# Nanobody design against a bacterial macro domain-containing protein

Target, a macro domain-containing protein from Bacteria: MLERIEVTAGDLLAAPVDAIVNAANERLHHGGGLARAIASAAGPELVRESREIGFVPTGQAVATTAGRLPQRYVLHTPGPLWRGGGEGEPELLADCHRSVVALAAQLGARSLALPAISTGIFGYPVGLAAEVAVPATAEALARHPEVERVRFCLREAEAHQAFARALSAARGQTP

Starting nanobody (the binder), numbered sequentially like the target: QVQLQESGGGLVQAGGSLRLSCAASGNYSSFAIVGWYRQAPGKEREFVAAITSNGKTDYADSVKGRFTISRDNAKNTVYLQMNSLKPEDTAVYYCASITINYWGQGTQVTVSS

This is the structural model for those sequences.
């Protein structure tokens, strides 16, 4: 399953995958950052579908069409707001990764691209986020063999390095 | 609010065809992503096919080339055309709105050799 994870510097919105992940908020109000970029590029159908869903608890995931984006689906998952790490944030972030992989499998999506969830305005320290995200994704992939590839599309060098280190560390621990 | 009703199942000989329908009532926008799933006796439910409101489709490898998913937005209906049926296609087939995670009750398909 770790062999099915890669870290790239590529553009998430252009990723050649079946589904991309939006680092959403619980209300699916796509007003800033990555969420705004996704909603703007996808167009009004994604926004309308998001309104119909209305609410997604932190750690869960829902799907919309990708509209004008080249992928088939956008999977929206609200990650935790970082409050220091003592309020369940690592488990909630792990849940996000489990949820989007499971939802991809449910949709017949074989490939998935992710951002570094919660590491923007939600403030999750990127090194700690990578140490949660990579193992949680590997665990989820073990449960869903039909999901053939997950890529973390990370343009910022700090995030790319953190996720690359986490992937390398996870591979060193797997017998 | 979506209510889903599958229909079109039945008994058919191997090599034959069936067309399943999934009719939705209520707000159609919750019908933006619809999937067909199946569960054979003693097996886990498995993905068959999915279709988006803008016509993008996905298929399980086991049904590619034999099954076609389509939709008629004017009738709020999604179809699964099943050709070249095999005994291993025997299962209860479920329609689901993936957007709101709502499932129909299922329709039996039985393919005799």
């Amino acid at each position: 399953m770790l062999e099915r994870i890669e870290v790239t510097a590529g553009d998430l919105l252009a990723a050649p995958v079946d589904a991309i992940v939006n680092a959403a908020n619980e209300r699916l109000h796509h007003g800033g950052g990555l969420a705004r970029a996704i909603a703007s590029a996808a167009g009004p159908e994604l926004v309308r579908e998001s309104r119909e869903i209305g609410f997604v608890p932190t750690g869960q995931a829902v799907a919309t069409t990708a509209g004008r984006l080249p992928q088939r689906y956008v999977l929206h998952t609200p990650g935790p707001l970082w409050r220091g790490g003592g309020e369940g944030e690592p488990e909630l972030l792990a849940d996000c990764h489990r949820s989007v992989v499971a939802l991809a499998a449910q949709l017949g999506a074989r490939s998935l691209a992710l951002p570094a969830i919660s590491t923007g305005i939600f403030g999750y320290p990127v090194g700690l986020a990578a140490e949660v995200a990579v193992p949680a994704t590997a665990e989820a992939l073990a449960r869903h063999p039909e999901v053939e590839r997950v890529r973390f599309c990370l343009r910022e060098a700090e995030a790319h390095q953190a996720f690359a280190r986490a992937l390398s560390a996870a591979r060193g621990q797997t017998p | 609010q979506v209510q889903l009703q599958e229909s079109g199942g039945g008994l058919v000989q191997a090599g034959g065809s069936l067309r399943l329908s999934c009719a939705a009532s209520g707000n159609y926008s919750s019908f933006a992503i619809v999937g067909w799933y199946r569960q054979a006796p003693g097996k886990e439910r498995e993905f068959v096919a999915a279709i988006t409101s803008n016509g993008k489709t996905d298929y399980a490898d086991s049904v590619k080339g034999r099954f076609t998913i389509s939709r008629d937005n004017a009738k709020n209906t999604v179809y699964l055309q099943m050709n070249s049926l095999k005994p291993e296609d025997t299962a209860v087939y479920y329609c689901a709105s993936i957007t709101i995670n709502y499932w129909g009750q299922g329709t039996q398909v039985t393919v005799s050799s």

All structures and binding outcomes described here were computed, and none was measured.

## Trial 1: Ile33Tyr

Ile33Tyr, in CDR1, ranked far lower than the starting design, the initial template. Ile33 had rested against the target's Ala63, Thr64, Thr65 and Tyr73. The variant could not be placed reliably on the target, perhaps because this space was too tight for an aromatic ring.

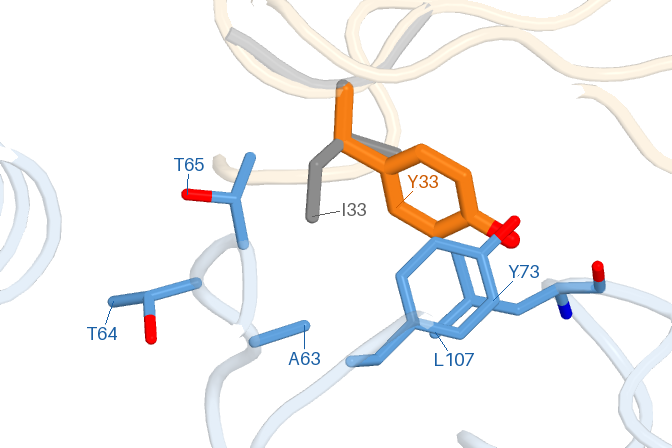
Ile33Tyr laid onto the earlier pose near target Ala63, Thr64, Thr65 and Tyr73, with the old side chain gray, the new one orange and target residues blue. These views use one predicted model apiece and draw its polar contacts as dashes; the description keeps to bonds found in a majority of the models.

## Trial 2: Ala32Gly

Ala32Gly was expected to enhance affinity and became the template. This CDR1 position went from leaning on target Glu49 to grazing it. In CDR2, Ser53, Asn54 and Lys56 gained hydrogen bonds to target Glu49, Thr65 and the Gly67 backbone, respectively. Binder Thr52 lost contact with Thr65, and binder Asp58 lost its salt bridge to target Arg72. Removing the methyl group may have let the loops settle more favorably.

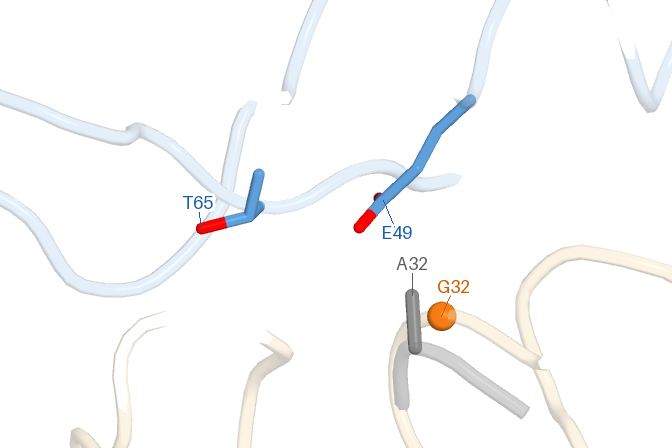
Ala32Gly beside target Glu49 and Thr65.

## Trial 3: Lys56Thr

The predicted effect of Lys56Thr was strongly negative. Lys56, in CDR2, had hydrogen-bonded to the target backbone at Gly67, Leu69 and Gln71, whereas threonine only lay against target Arg72. Binder Asp58 regained its salt bridge to Arg72, but binder Thr57 lost a backbone hydrogen bond there. Threonine was probably too short to reach the loop's carbonyls.

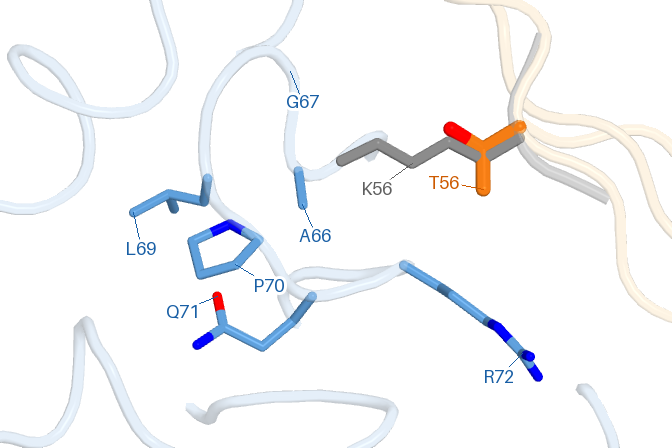
Lys56Thr with the target loop from Ala66 to Arg72.

## Trial 4: Asn54Gly

Asn54Gly was expected to give a weaker binder. Asn54, in CDR2, had hydrogen-bonded to target Thr65, and glycine made no lasting contact. The salt bridge from binder Asp58 to target Arg72 returned, but apparently did not make up for the missing amide.

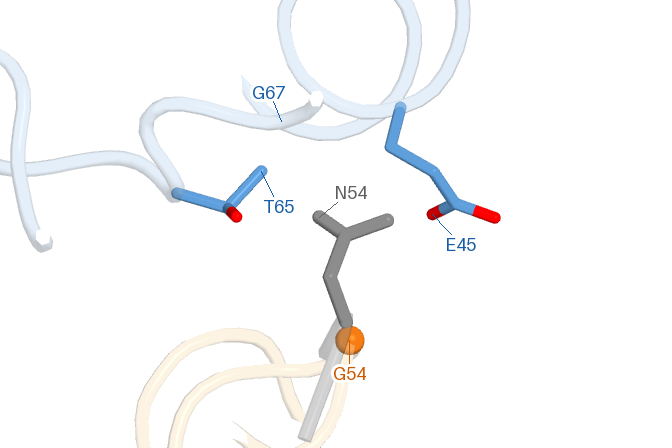
Asn54Gly near target Glu45, Thr65 and Gly67.

## Trial 5: Ile100Trp

Ile100Trp, in CDR3, ranked much lower than the template. Isoleucine had only brushed target Glu52 and Ile53, while tryptophan pressed against both, and binder Asp58 again paired with target Arg72. These added contacts did not explain the drop.

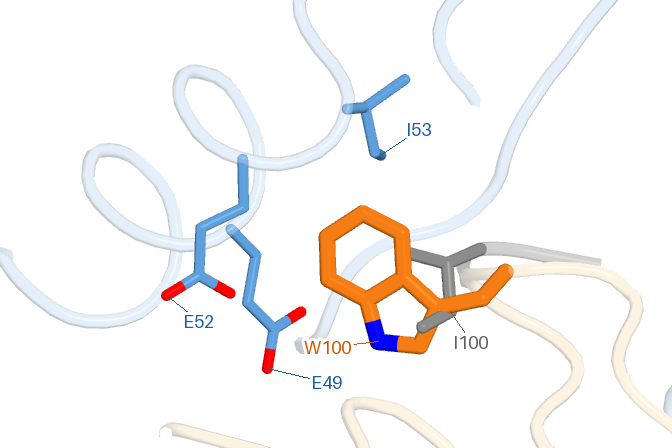
Ile100Trp next to target Glu49, Glu52 and Ile53.

## Trial 6: Thr99Arg

Thr99Arg was expected to reduce affinity sharply. Thr99, in CDR3, had touched target Ile53 and hydrogen-bonded to the backbone of target Ala63. Arginine kept the Ile53 contact but exchanged the hydrogen bond for a salt bridge to target Glu52. A compact side chain seemed to suit this spot better than a long, charged one.

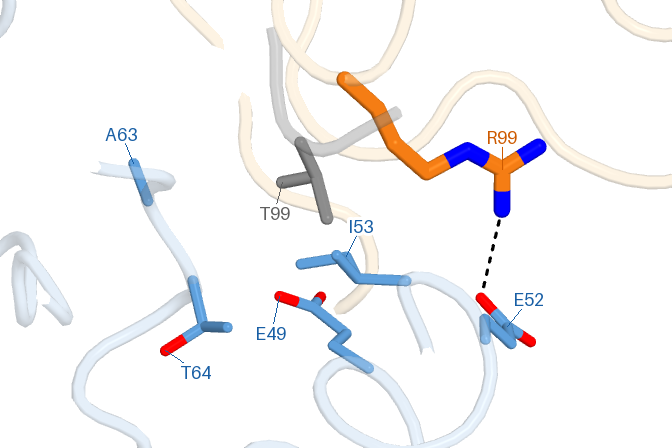
Thr99Arg among target Glu49, Glu52, Ile53 and Ala63.

## Trial 7: Gly32Lys

With Gly32Lys, the design was expected to be a far weaker binder. Gly32 had sat just within reach of target Glu49, and the lysine variant had no dependable modelled position on the target. Although lysine could in principle pair with glutamate, there was probably no room for it.

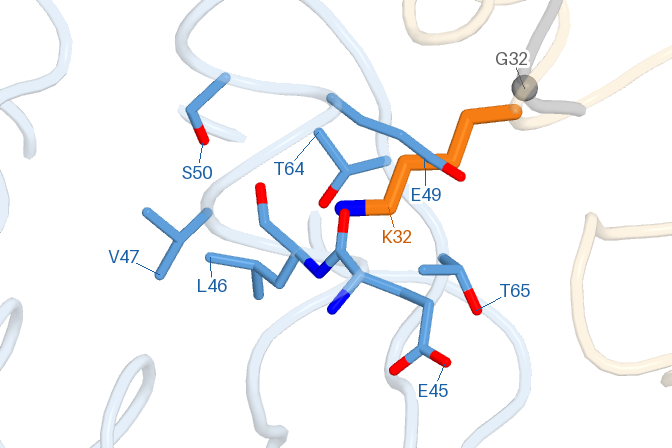
Gly32Lys laid onto the earlier pose near target Glu45, Glu49, Thr64 and Thr65.

## Trial 8: Phe31Leu

Phe31Leu ranked higher and was carried forward, so the template now held Phe31Leu/Ala32Gly. Neither side chain at this CDR1 position touched the target consistently, though binder Thr99 gained contact with target Ala63. The benefit was presumably indirect, perhaps through the shape of the loop.

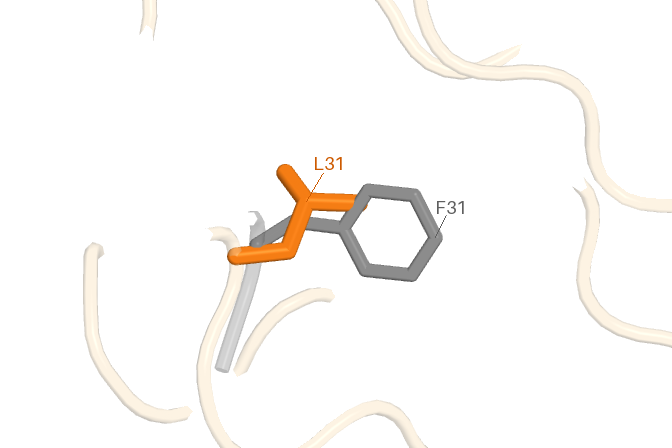
Phe31Leu, with no target residue close enough to be drawn.

## Trial 9: Gly32Ala

The reversion Gly32Ala had a large negative predicted effect. Alanine restored the closer contact with target Glu49, and binder Thr52 met target Thr65 again. However, CDR1 lost Ser29's backbone hydrogen bond to target Glu52, Ser30's contact with target Arg48 and Ile33's with target Leu107. Together with trials 2 and 7, this suggested that even a methyl group here hindered the loop's fit.

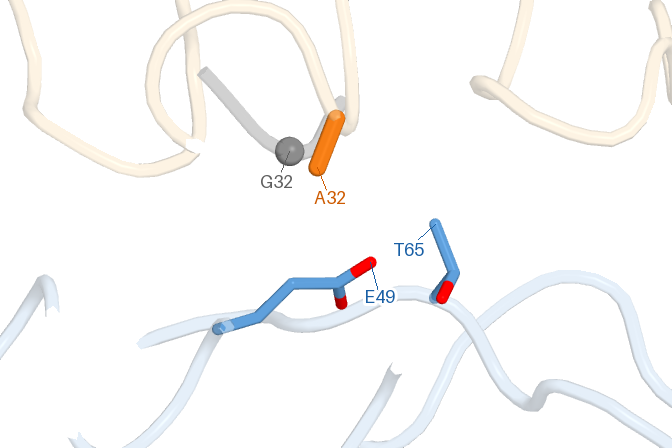
Gly32Ala beside target Glu49 and Thr65.

## Trial 10: Thr99Ser

Thr99Ser ranked far below the template. Serine kept the hydrogen bond to the target's Ala63 backbone but lost threonine's packing against Ile53 and Ala63. Binder Ile100 picked up contact with Ile53, while binder Asn54 and Ile98 parted from target Gly67 and Gln106, respectively. Threonine's methyl group therefore appeared to matter alongside its hydroxyl.

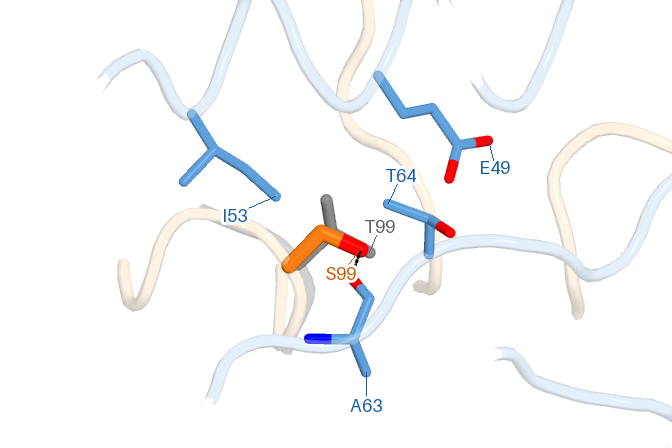
Thr99Ser near target Ile53, Ala63 and Thr64.

## Trial 11: Thr99Gln

A much weaker binder was expected from Thr99Gln. Glutamine retained the target Ile53 contact and Ala63 hydrogen bond and added a bond to target Glu49, but no longer nestled against Ala63. CDR1 also lost the same contacts as in trial 9. With longer and smaller replacements all ranking lower, threonine's short, branched shape seemed to be what fitted.

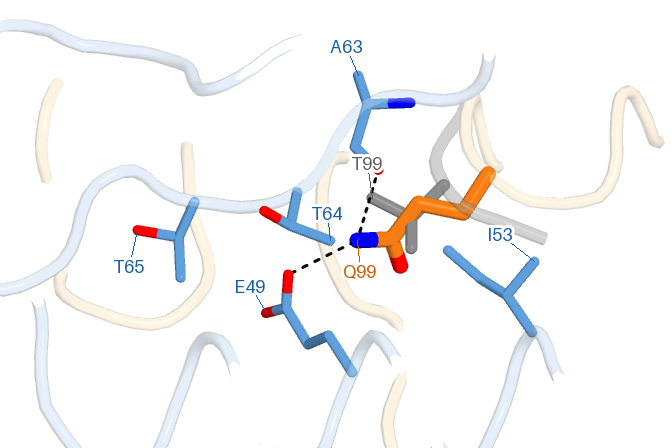
Thr99Gln among target Glu49, Ile53 and Ala63.

## Trial 12: Lys56His

Lys56His was expected to reduce affinity. Histidine only skimmed target Gly67 and Arg72, giving up lysine's backbone hydrogen bonds to Gly67, Leu69 and Gln71. Binder Asn54 and Thr99 also lost their packing against target Gly67 and Ala63, respectively. Like threonine, histidine probably lacked the reach and charged tip that suited this loop.

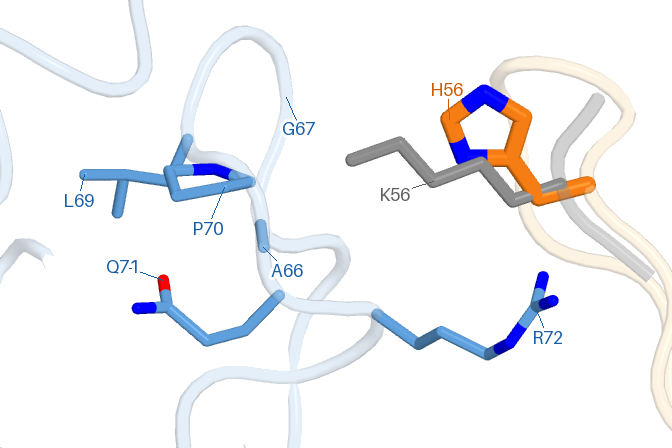
Lys56His with target Gly67, Leu69, Gln71 and Arg72.

## Trial 13: Asp58Tyr

For Asp58Tyr, in CDR2, the predicted effect was heavily negative. Aspartate had lain against target Arg72, whereas the tyrosine variant yielded no trustworthy arrangement of the complex. The ring may have been too bulky for the site.

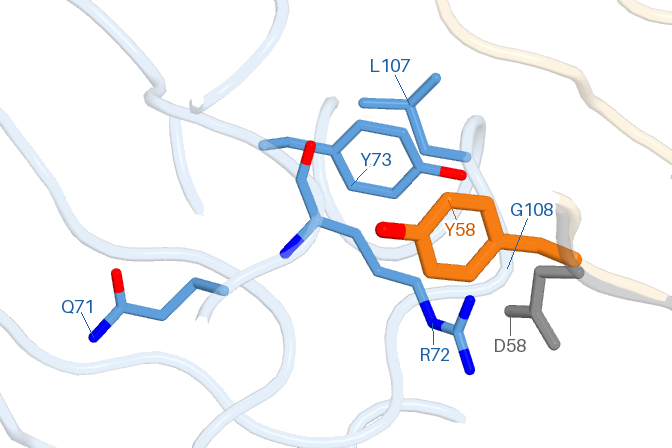
Asp58Tyr laid onto the earlier pose near target Arg72, Tyr73, Leu107 and Gly108.

## Trial 14: Ser29Asp

Ser29Asp ranked about level with the template and was not kept. Ser29, in CDR1, had hydrogen-bonded to target Glu52 through both backbone and side chain. Aspartate kept the backbone bond and formed a salt bridge with target Arg48, but brought its negative charge close to Glu52. The gain and the costs plausibly cancelled.

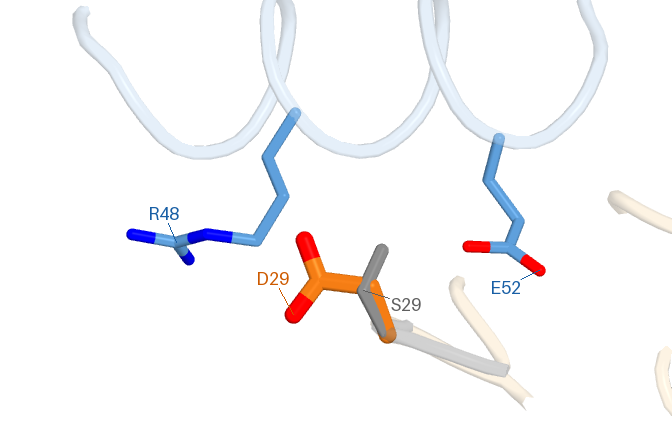
Ser29Asp with target Arg48 and Glu52.

## Trial 15: Asp58Asn

Asp58Asn was expected to make a stronger binder and joined the template. Asparagine stayed against target Arg72 and added hydrogen bonds to the backbone of target Leu107 and Gly108. Unlike a carboxylate, its amide can donate to backbone carbonyls. Losing the charge may also have helped, since Asp58 had been near target Asp18 in the starting design.

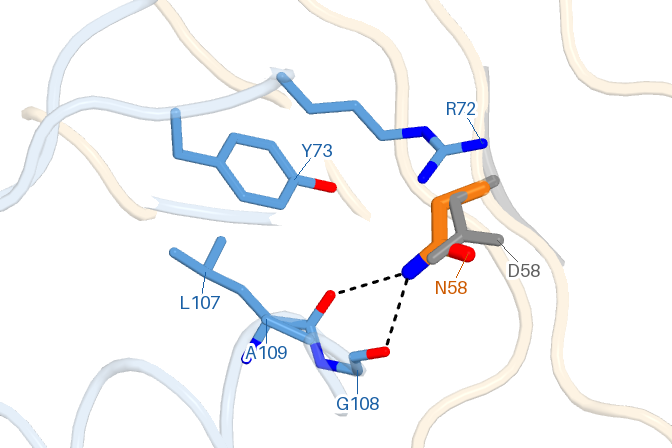
Asp58Asn near target Arg72, Leu107 and Gly108.

## Trial 16: Asn58Thr

Asn58Thr was expected to leave affinity essentially unchanged, and the template kept asparagine. Threonine gave up the contact with target Arg72 and the backbone bonds to Leu107 and Gly108, instead hydrogen-bonding to Tyr73 and resting against Gly108. This suggested that a small, neutral, polar side chain mattered more than any particular bond.

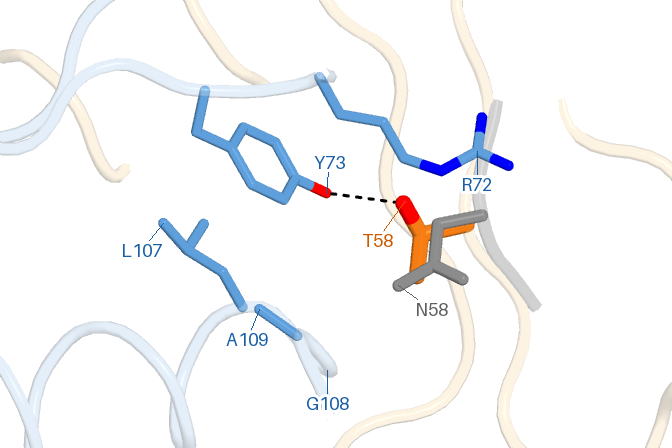
Asn58Thr near target Arg72, Tyr73, Leu107 and Gly108.

## Trial 17: Ser29Val

Ser29Val ranked far lower. Valine kept the backbone hydrogen bond to target Glu52 and touched target Arg48, but could not replace serine's side-chain bond. Since aspartate had been tolerated, this charged patch appeared to favor a polar partner.

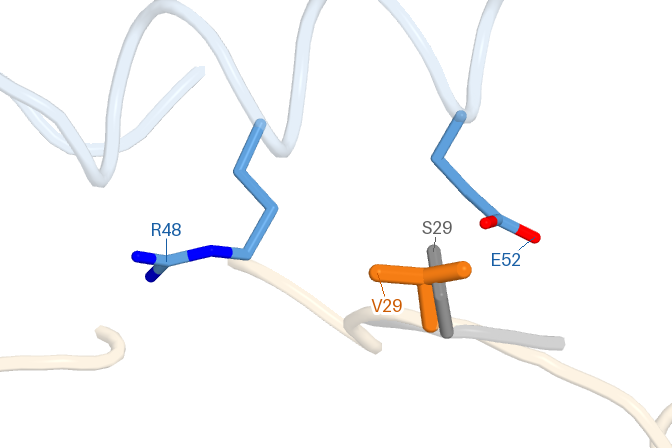
Ser29Val with target Arg48 and Glu52.

## What the target wants from a binder

The best design carried Phe31Leu/Ala32Gly/Asp58Asn and ranked far above the start, with a confidently predicted interface.

Final sequence: QVQLQESGGGLVQAGGSLRLSCAASGNYSSLGIVGWYRQAPGKEREFVAAITSNGKTNYADSVKGRFTISRDNAKNTVYLQMNSLKPEDTAVYYCASITINYWGQGTQVTVSS

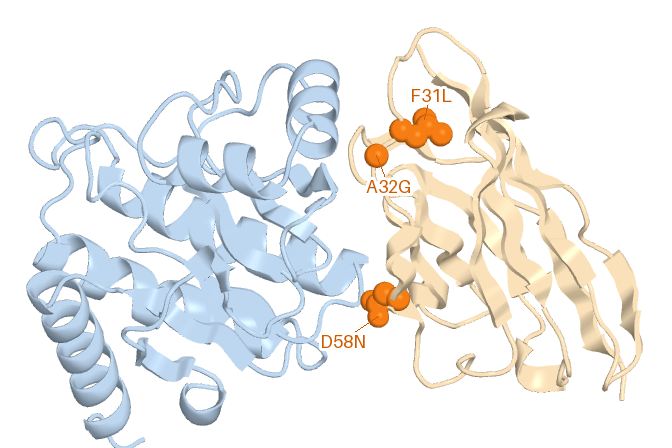
The final complex, with the target pale blue, the binder pale orange and side chains that differ from the start as orange spheres.

In CDR1, the predictions favored a polar residue at 29 facing target Arg48 and Glu52, leucine over phenylalanine at 31, glycine at 32, and isoleucine over tyrosine at 33, against target Ala63, Thr64, Tyr73 and Leu107. In CDR2, they favored Asn54 and the long, positive Lys56 for hydrogen bonding along the target's Thr65 to Gln71 stretch, with a small, neutral, polar residue at 58. In CDR3, they favored Thr99, which combined packing against target Ile53 with a bond to the Ala63 backbone.

Framework residues also contributed but were never varied: Tyr37 and Phe47 covered target Gln106 to Gly108, and Asp61 formed a salt bridge with target Arg110.

The predictions argued against large aromatics at binder positions 33, 58 and 100, side chains at 32, valine at 29, and shortening 54 or 56. Extra contacts or salt bridges alone did not ensure a higher rank, and the edits that helped all kept or reduced side-chain size.